Student: How does a helical binder grip a site made mostly of loops, where exposed backbone, serines and charged side chains surround a hydrophobic patch? The target is an L,D-transpeptidase from Cyanophyceae.

Target sequence: MNFWQVLATTTVITTLSTNLVQGAEMIATQTDETIGIGLKVYQVQLIDDNGQTVDTIRAVSGRAGKQTPSHKAGSQTPLPFGIYQFSMPGSVSHPGGEFGGAWSPIIPTFETGRSGIGLHYDPSAFKNNGQAGTAGCLATPTIEEREIMTQFIRAYKPTQITVRDSSLPNLPNRKPLSLPFTESL

Starting minibinder: SLEQIEQLDKEQKQHIKDRTQAMIDIAEDEKLSEEEKKEEIADILKEMAKFAKIMMHMRKELLEEMAAEAQ

A model of the two together, with the target as the first chain:
């Protein structure tokens, strides 16, 4: 193997591994910051087709007092960490009540007891009552962030959202996230 | 589109199936007290009712869009 053969092989591998084009996406990172009566804040990156973060918004999930993610149906805890697919890319519907006039459904790509998950607005996020938060969906805490999220989903039609812990490795959007146990997360 | 409605119906059917099984598992769990069983099942029923309302809204909006496109 001569020097030029090694360089050509390295260049091809490096180029293929670093420049995969993917559709728009969202990445929600759970932080230790809290709002309201103890709802943990997710920092949500809104990422365009070129891998550029075009905005960042906040979200919350789960009920106050139940802030540890879980796979258990009916637990009212945050949605589990993992990759979710938008089942209707580009679509935002407008249910009233606790969903605050926004809804876009997402489906876990991994096995879990949690279903019926979507992105919405939580009108209760800053209220000082025992029912603040969501049953497990990921929701913006303000109307302003609802509008930013709605415009992003409609305009960029993201196909996936990754939900992760701040302590986990930052997995760039340059390659697909692939886990052998996605069905059990 | 009709494909989107089919996707919604599929999601709702899967949700009902999963939650029905979760309630059966709770009812049969000998480690839970009767009070714990009642509370956990009630939480699941509330979650199912909320999801059904969302599905109704999404379905209605899609049908309205289809009707508008058909003129």
């Amino acid at each position: 193997m001569n020097f030029w053969q090694v360089l050509a092989t390295t260049t091809v591998i490096t180029t293929l591994s670093t420049n995969l084009v993917q559709g728009a996406e969202m990445i929600a990172t759970q932080t230790d910051e809290t709002i309201g009566i103890g709802l943990k804040v997710y920092q949500v990156q809104l990422i365009d087709d070129n891998g550029q973060t075009v905005d960042t918004i906040r979200a919350v999930s789960g009920r106050a007092g139940k802030q540890t993610p879980s796979h258990k149906a009916g637990s009212q805890t945050p949605l589990p960490f993992g990759i979710y697919q938008f089942s209707m890319p580009g679509s935002v519907s407008h249910p009233g009540g606790e969903f605050g006039g926004a809804w876009s459904p997402i489906i876990p790509t991994f096995e879990t007891g949690r279903s019926g998950i979507g992105l919405h607005y939580d009108p209760s996020a800053f209220k000082n009552n025992g029912q603040a938060g969501t049953a497990g969906c990921l929701a913006t805490p303000t109307i302003e962030e609802r509008e930013i999220m709605t415009q992003f989903i409609r305009a960029y039609k993201p196909t996936q959202i990754t939900v992760r812990d701040s302590s986990l490795p930052n997995l760039p959007n340059r390659k697909p996230l692939s886990l052998p146990f996605t069905e059990s997360l | 589109s009709l494909e989107q409605i089919e996707q919604l119906d599929k999601e709702q059917k899967q949700h009902i199936k999963d939650r029905t099984q979760a309630m059966i598992d709770i009812a049969e769990d000998e480690k839970l007290s009767e009070e714990e069983k009642k509370e956990e099942i009630a939480d699941i029923l509330k979650e199912m009712a909320k999801f059904a309302k969302i599905m109704m809204h999404m379905r209605k909006e899609l049908l309205e869009e289809m009707a508008a496109e058909a003129q």

Tutor: It has to cover nonpolar surface while giving buried polar groups partners. Here the first helix runs past target M88, S87 and the G113 to G116 loop, while the second crosses target P95, F99, W103 and P105. All structures and binding effects here are model predictions, not experimental findings. Each variant is compared with the template, the best design so far.

Student: Take E40G/M58F/L62F. Binder E40 grazes target K72, M58 rests on M88, W103 and P105, and L62 on M88.

Tutor: The modelled interface deteriorates sharply, with no reliable placement of the binder. Two rigid rings may crowd target M88, and glycine can weaken a helix, but these effects cannot be separated.

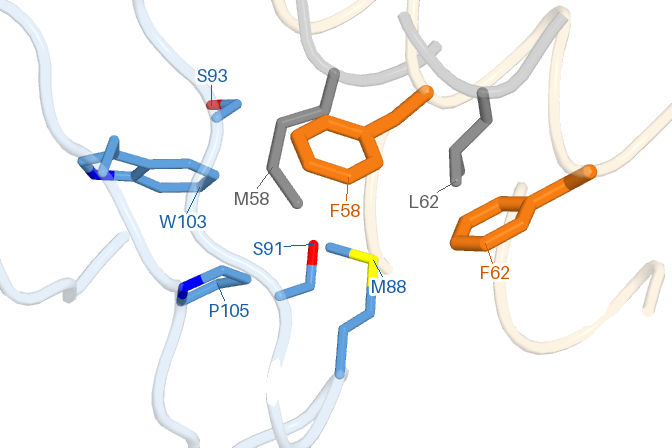
M58F and L62F near target M88, W103 and P105, with old side chains gray, new ones orange and target residues blue. Each close-up shows one of several predicted models, with close polar atoms joined by dashes; only those that persist from model to model count as bonds in the text.

Student: What about E11T/D18L/E61N? E11 hydrogen-bonds to target S87 and touches I107, D18 brushes S115, and E61 bonds to the H94 backbone.

Tutor: This is expected to reduce affinity, and the binding geometry becomes uncertain. Threonine and asparagine may be too short to replace the glutamates' hydrogen bonds.

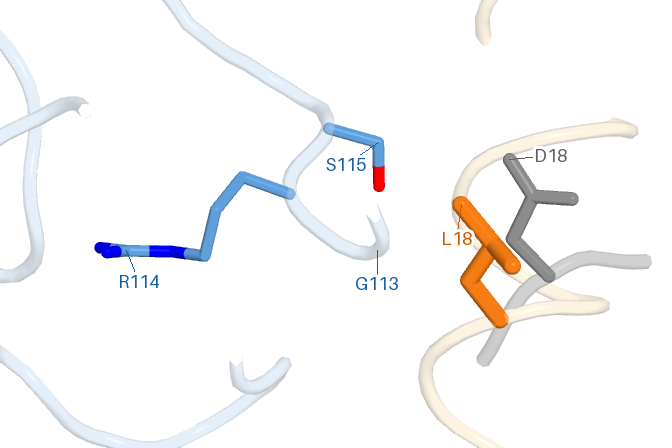
D18L beside target G113, R114 and S115.

Student: And Q4N/E47N/H57I? Q4 lies against target M88, E47 skims G74, and H57 leans on P95.

Tutor: The modelled interface deteriorates. No dependable arrangement emerges, so contacts cannot explain why.

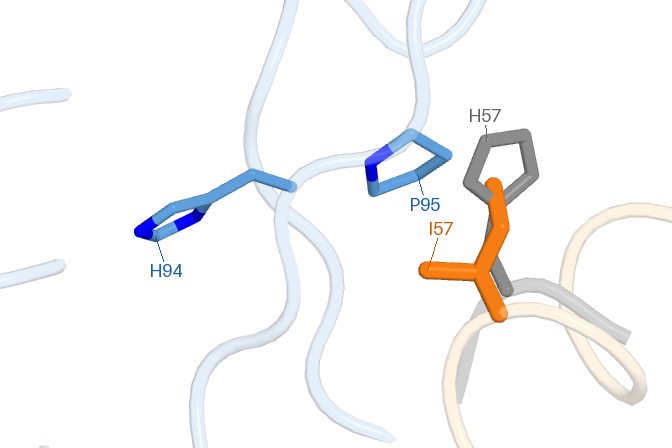
H57I beside target H94 and P95.

Student: R19H changes an arginine that touches target A73 and bonds to the backbone of G113 and S115, close to R114.

Tutor: That swap is expected to enhance affinity and enters the template. Histidine keeps the A73 contact, though the backbone bonds go, as does binder H15's bond to S115. Removing a positive charge beside target R114 plausibly outweighs those losses.

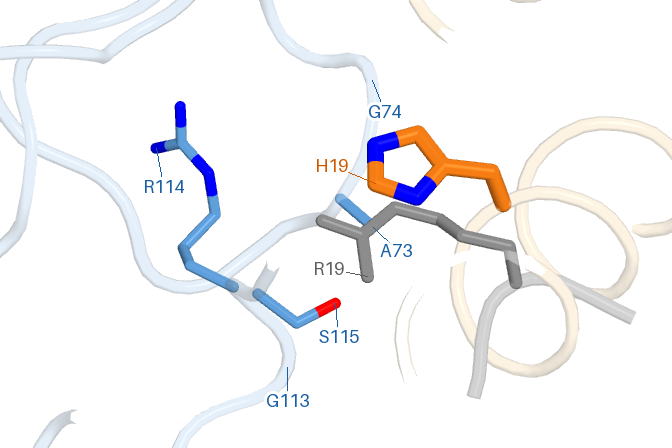
R19H among target A73, G113, R114 and S115.

Student: Now H15I/E47Q/A68K. In this template H15 touches target G116, E47 touches A135, and A68 has no lasting partner.

Tutor: The modelled interface improves, and all three carry forward. I15 covers target S115 and G116, while Q47 meets G74 and Q76 and bonds to the G74 backbone. Binder D18 gains contact with G113, and K68 stays unengaged. Glutamine can donate a hydrogen bond where glutamate cannot, which may help, though no swap is isolated.

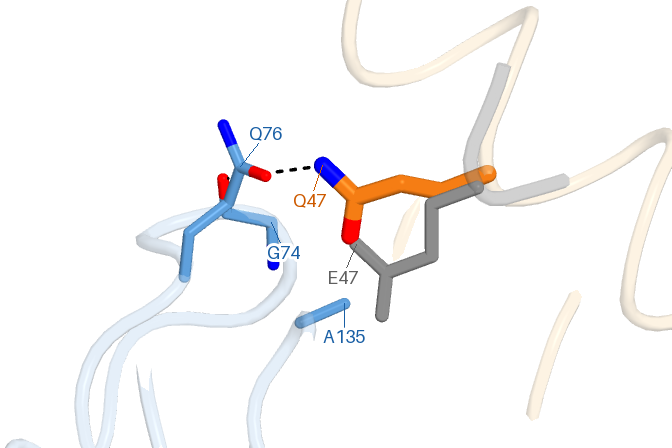
E47Q near target G74, Q76 and A135.

Student: How does Q4M/I15L/D18M fare? Q4 contacts target M88, I15 covers S115 and G116, and D18 touches G113 and bonds to S115.

Tutor: It is expected to reduce affinity greatly, and the binder finds no convincing position. Methionine cannot reproduce aspartate's bond to the serine, which is one possible cause.

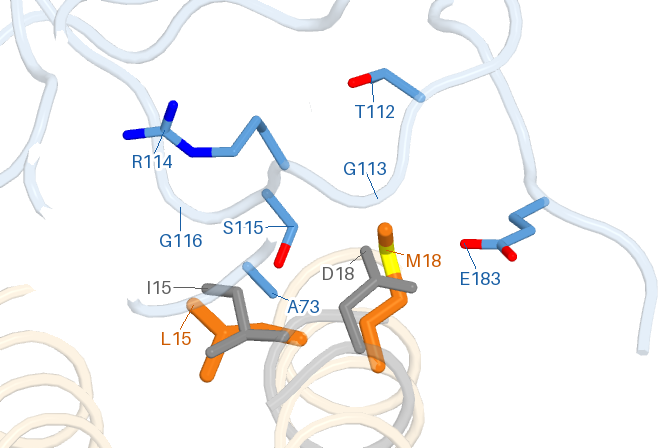
D18M and I15L along the target loop from T112 to G116.

Student: Consider E11L/F51D/I54R. E11 bonds to target S87, F51 sits against G116, and I54 against P95 and W103.

Tutor: The modelled interface deteriorates and the binder shifts. L11 touches target P105 and I107 but loses the S87 bond, and D51 hardly reaches G116. R54 lies along F99 and W103 and bonds to H120. Placing charges on a largely nonpolar surface probably costs more than that bond returns.

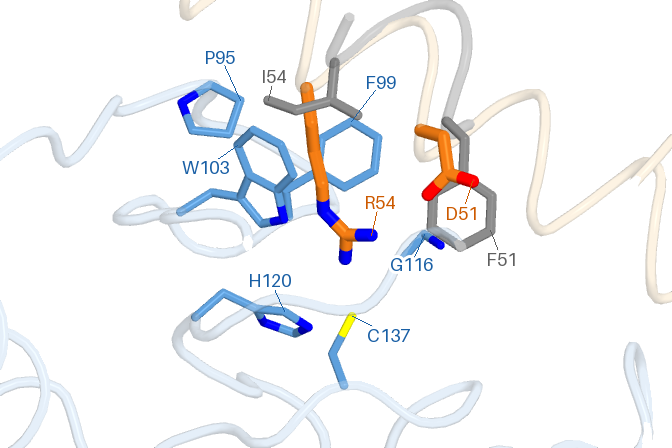
I54R and F51D near target F99, W103, G116 and H120.

Student: Q7Y/E11L/I54R repeats two of those, keeps F51, and replaces Q7, which rests on target S87.

Tutor: A large reduction in affinity is expected, with no trustworthy binding geometry. Keeping F51 evidently does not rescue the shared swaps in this company, though tyrosine may add trouble of its own.

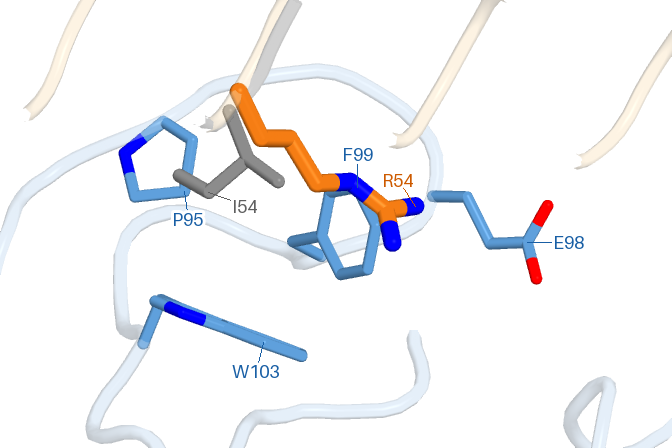
I54R laid onto the template's pose, near target P95, E98, F99 and W103.

Student: What of H57D alone? The histidine only brushes target S93, H94 and P95.

Tutor: The modelled interface deteriorates. Aspartate holds no steady contact, so even a light touch seems useful here, and a carboxylate is probably a poor neighbor for proline's nonpolar ring.

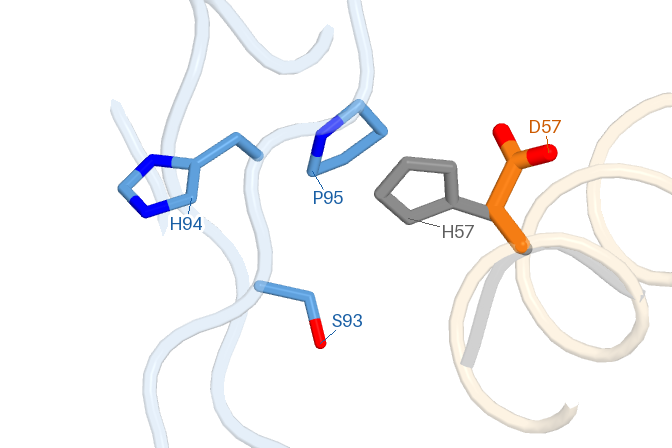
H57D beside target S93, H94 and P95.

Student: Then I44L/H57Y/E61L? I44 lies on target G74, H57 skims the S93 to P95 stretch, and E61 bonds to S93.

Tutor: Here the modelled interface deteriorates badly, leaving the placement unresolved. Leucine gives up a polar anchor at 61 and tyrosine adds bulk against the same loop; either could contribute.

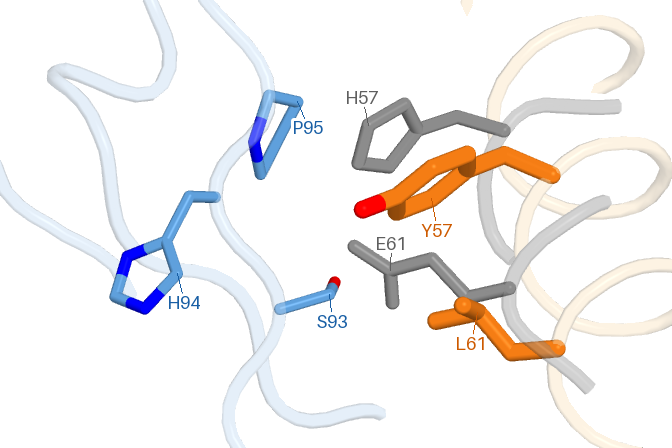
H57Y and E61L facing target S93, H94 and P95.

Student: In E11I/Q14R/K50Y, the old E11 bonds to target S87, Q14 grazes S115, and K50 forms a salt bridge with E98, near R63.

Tutor: The set is expected to reduce affinity. I11 touches target P105 and I107, and R14 bonds to the backbone of T112 and R114, but Y50 finds no stable partner. The new contacts apparently fail to repay the lost salt bridge and S87 bond.

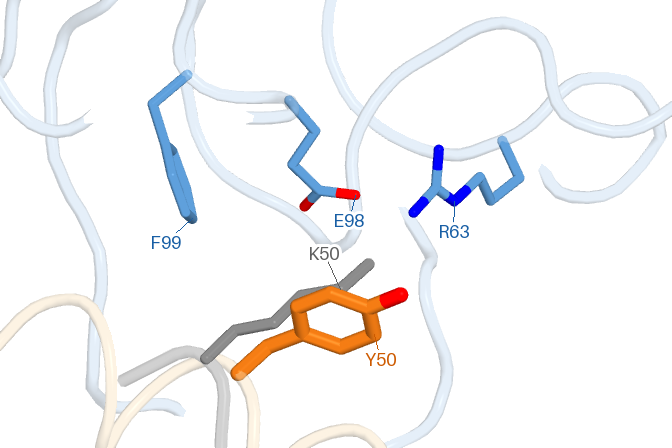
K50Y near target R63, E98 and F99.

Student: What happens with E11Q/M58P? E11 meets target S87 and I107, and M58 spans M88, W103 and P105.

Tutor: The modelled interface deteriorates. Q11 preserves both contacts, whereas P58 touches target M88, S93 and W103 but misses P105, and binder E61 loses its S93 bond. Proline is the likelier culprit, since it lacks the backbone NH that a helix needs.

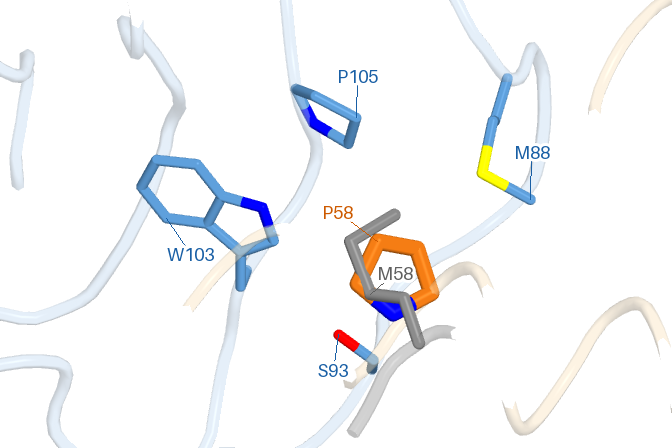
M58P among target M88, S93, W103 and P105.

Student: And A22E/F51L/M58A? A22 sits against target A73, F51 against G116, and M58 on the hydrophobic patch.

Tutor: This is expected to reduce affinity severely, and no position for the binder is credible. Shrinking two hydrophobic residues could leave gaps, while glutamate may not fit where alanine does.

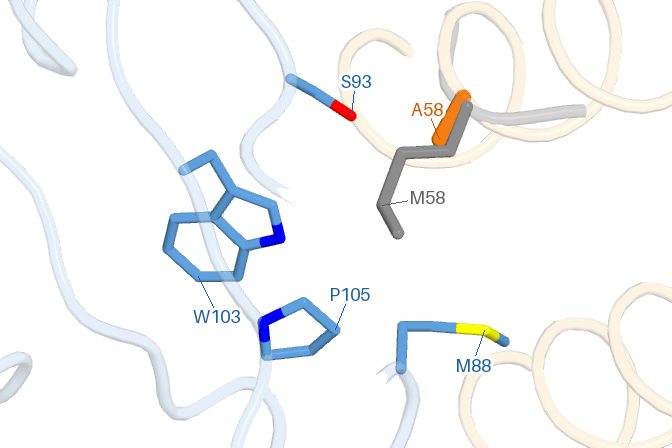
M58A laid onto the template's pose, near target M88, W103 and P105.

Student: I44T/K50R/E61N alters the contact with target G74, the salt bridge to E98 and the bond to S93.

Tutor: The modelled interface deteriorates. R50 retains the bridge, still near target R63, but T44 loses contact, N61 scarcely reaches S93, and binder Q47 lets go of G74. The shorter side chains look more responsible than arginine.

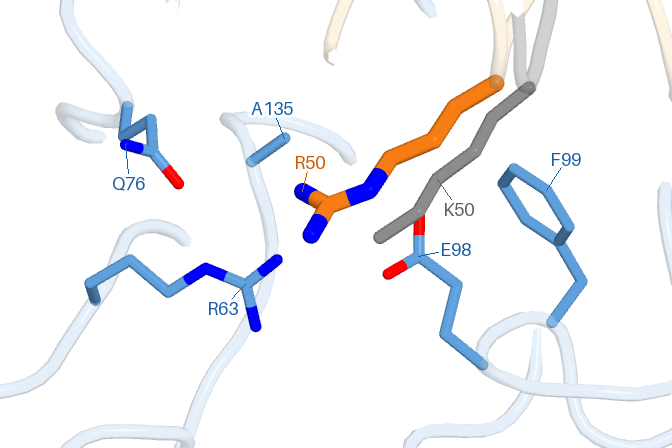
K50R near target R63, E98 and F99.

Student: Does I44V alone matter? It trims one carbon from the side chain lying on target G74.

Tutor: It is expected to reduce affinity. Valine makes only glancing contact. Glycine has no side chain to meet it halfway, so the binder probably must supply the reach.

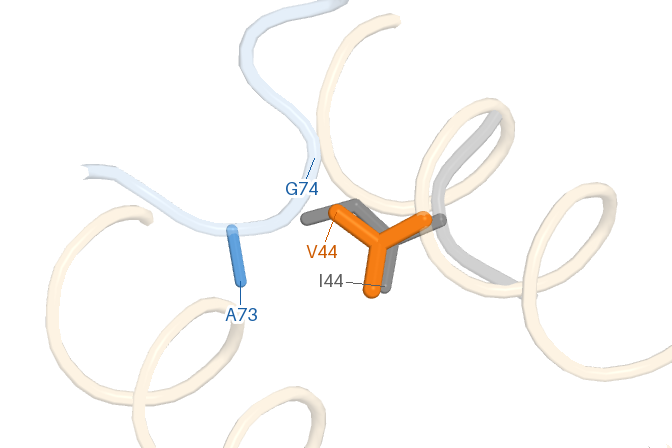
I44V beside target A73 and G74.

Student: How about H19I/F51T/E61H? H19 touches target A73, F51 touches G116, and E61 bonds to S93.

Tutor: With these, the modelled interface deteriorates. I19 leaves A73, T51 barely meets G116, and H61 touches S93 without bonding. Binder E40 gains a salt bridge to target K72 and H57 a bond to S93, seemingly too little to offset the looser packing.

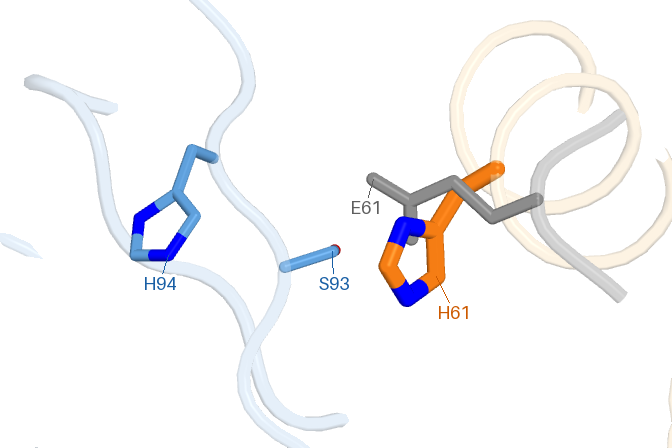
E61H beside target S93 and H94.

Student: Take I15A/I26T/I54V. I15 covers target S115 and G116, I26 has no steady partner, and I54 contacts P95 and W103.

Tutor: These are expected to enhance affinity, and all join the template. A15 only skims its loop, T26 bonds to target K72, and V54 nestles against F99 and W103. Binder A22 and E40 also engage K72 and D18 lies against S115, although Q47 loses its backbone bond. Smaller side chains may let the helices settle differently, but the credit is shared.

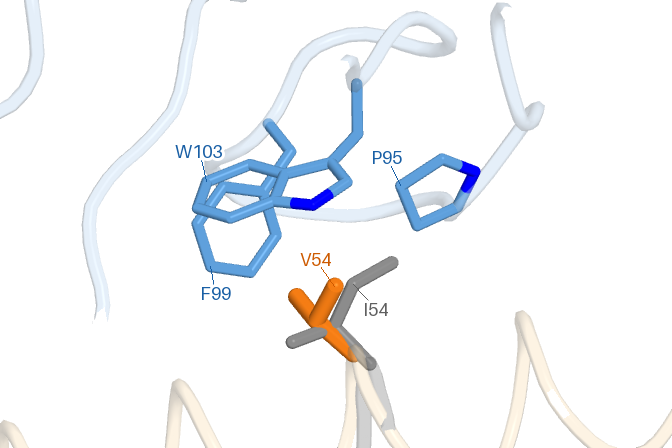
I54V near target P95, F99 and W103.

Student: What about L8I/H57T? L8 rests on target M88, and H57 now touches H94 and P95 and bonds to the H94 backbone.

Tutor: The modelled interface improves, so both are kept. I8 stays on M88 and T57 on P95. Binder M55 gains target W103 and P105, and Q47 gains Q76, while the bonds from 57 to H94 and from E61 to S93 disappear. Better hydrophobic packing may explain the gain, without singling out either swap.

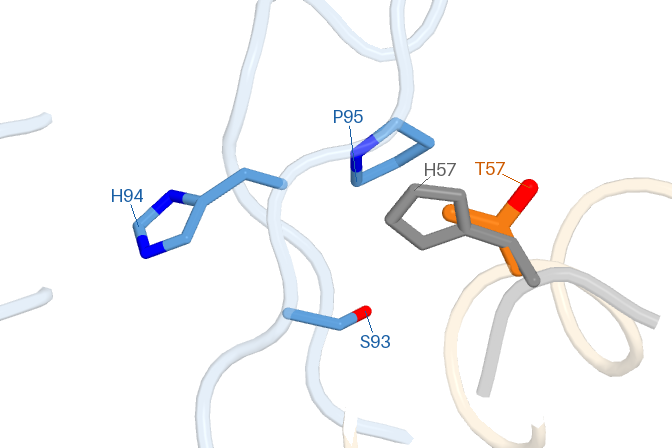
H57T beside target S93, H94 and P95.

Student: Which design comes out best overall?

Tutor: This one, carrying L8I/H15A/R19H/I26T/E47Q/I54V/H57T/A68K. Its interface is confidently predicted and is expected to give much higher affinity than the start.

Final sequence: SLEQIEQIDKEQKQAIKDHTQAMIDTAEDEKLSEEEKKEEIADILKQMAKFAKVMMTMRKELLEEMAKEAQ

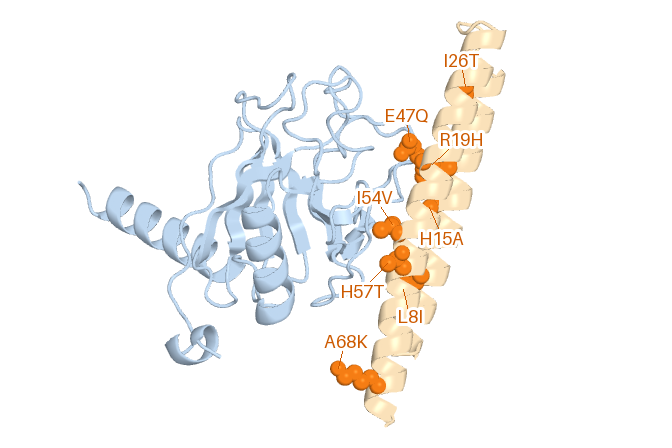
The final complex, with the target pale blue, the binder pale orange and side chains differing from the start as orange spheres.

Student: So what does this target want from a binder?

Tutor: The predictions favor a fitted hydrophobic center: binder F51, V54, M55 and M58 around target W103, with I8 on M88, compact T57 on P95, and I44 long enough to reach G74. Around it they favor polar anchors: E11 to target S87, D18 to S115, E61 to the H94 backbone, K50 to E98, and T26 and E40 to K72. Histidine suits position 19, with alanine at 15 and glutamine at 47 accompanying it.

The clearest things to avoid, from single swaps, are arginine at 19 near target R114, aspartate at 57 and valine at 44. More tentatively, because the swaps come in groups, the predictions discourage charges at 51 or 54, replacing F51 or M58, and trading the polar anchors for hydrophobic side chains.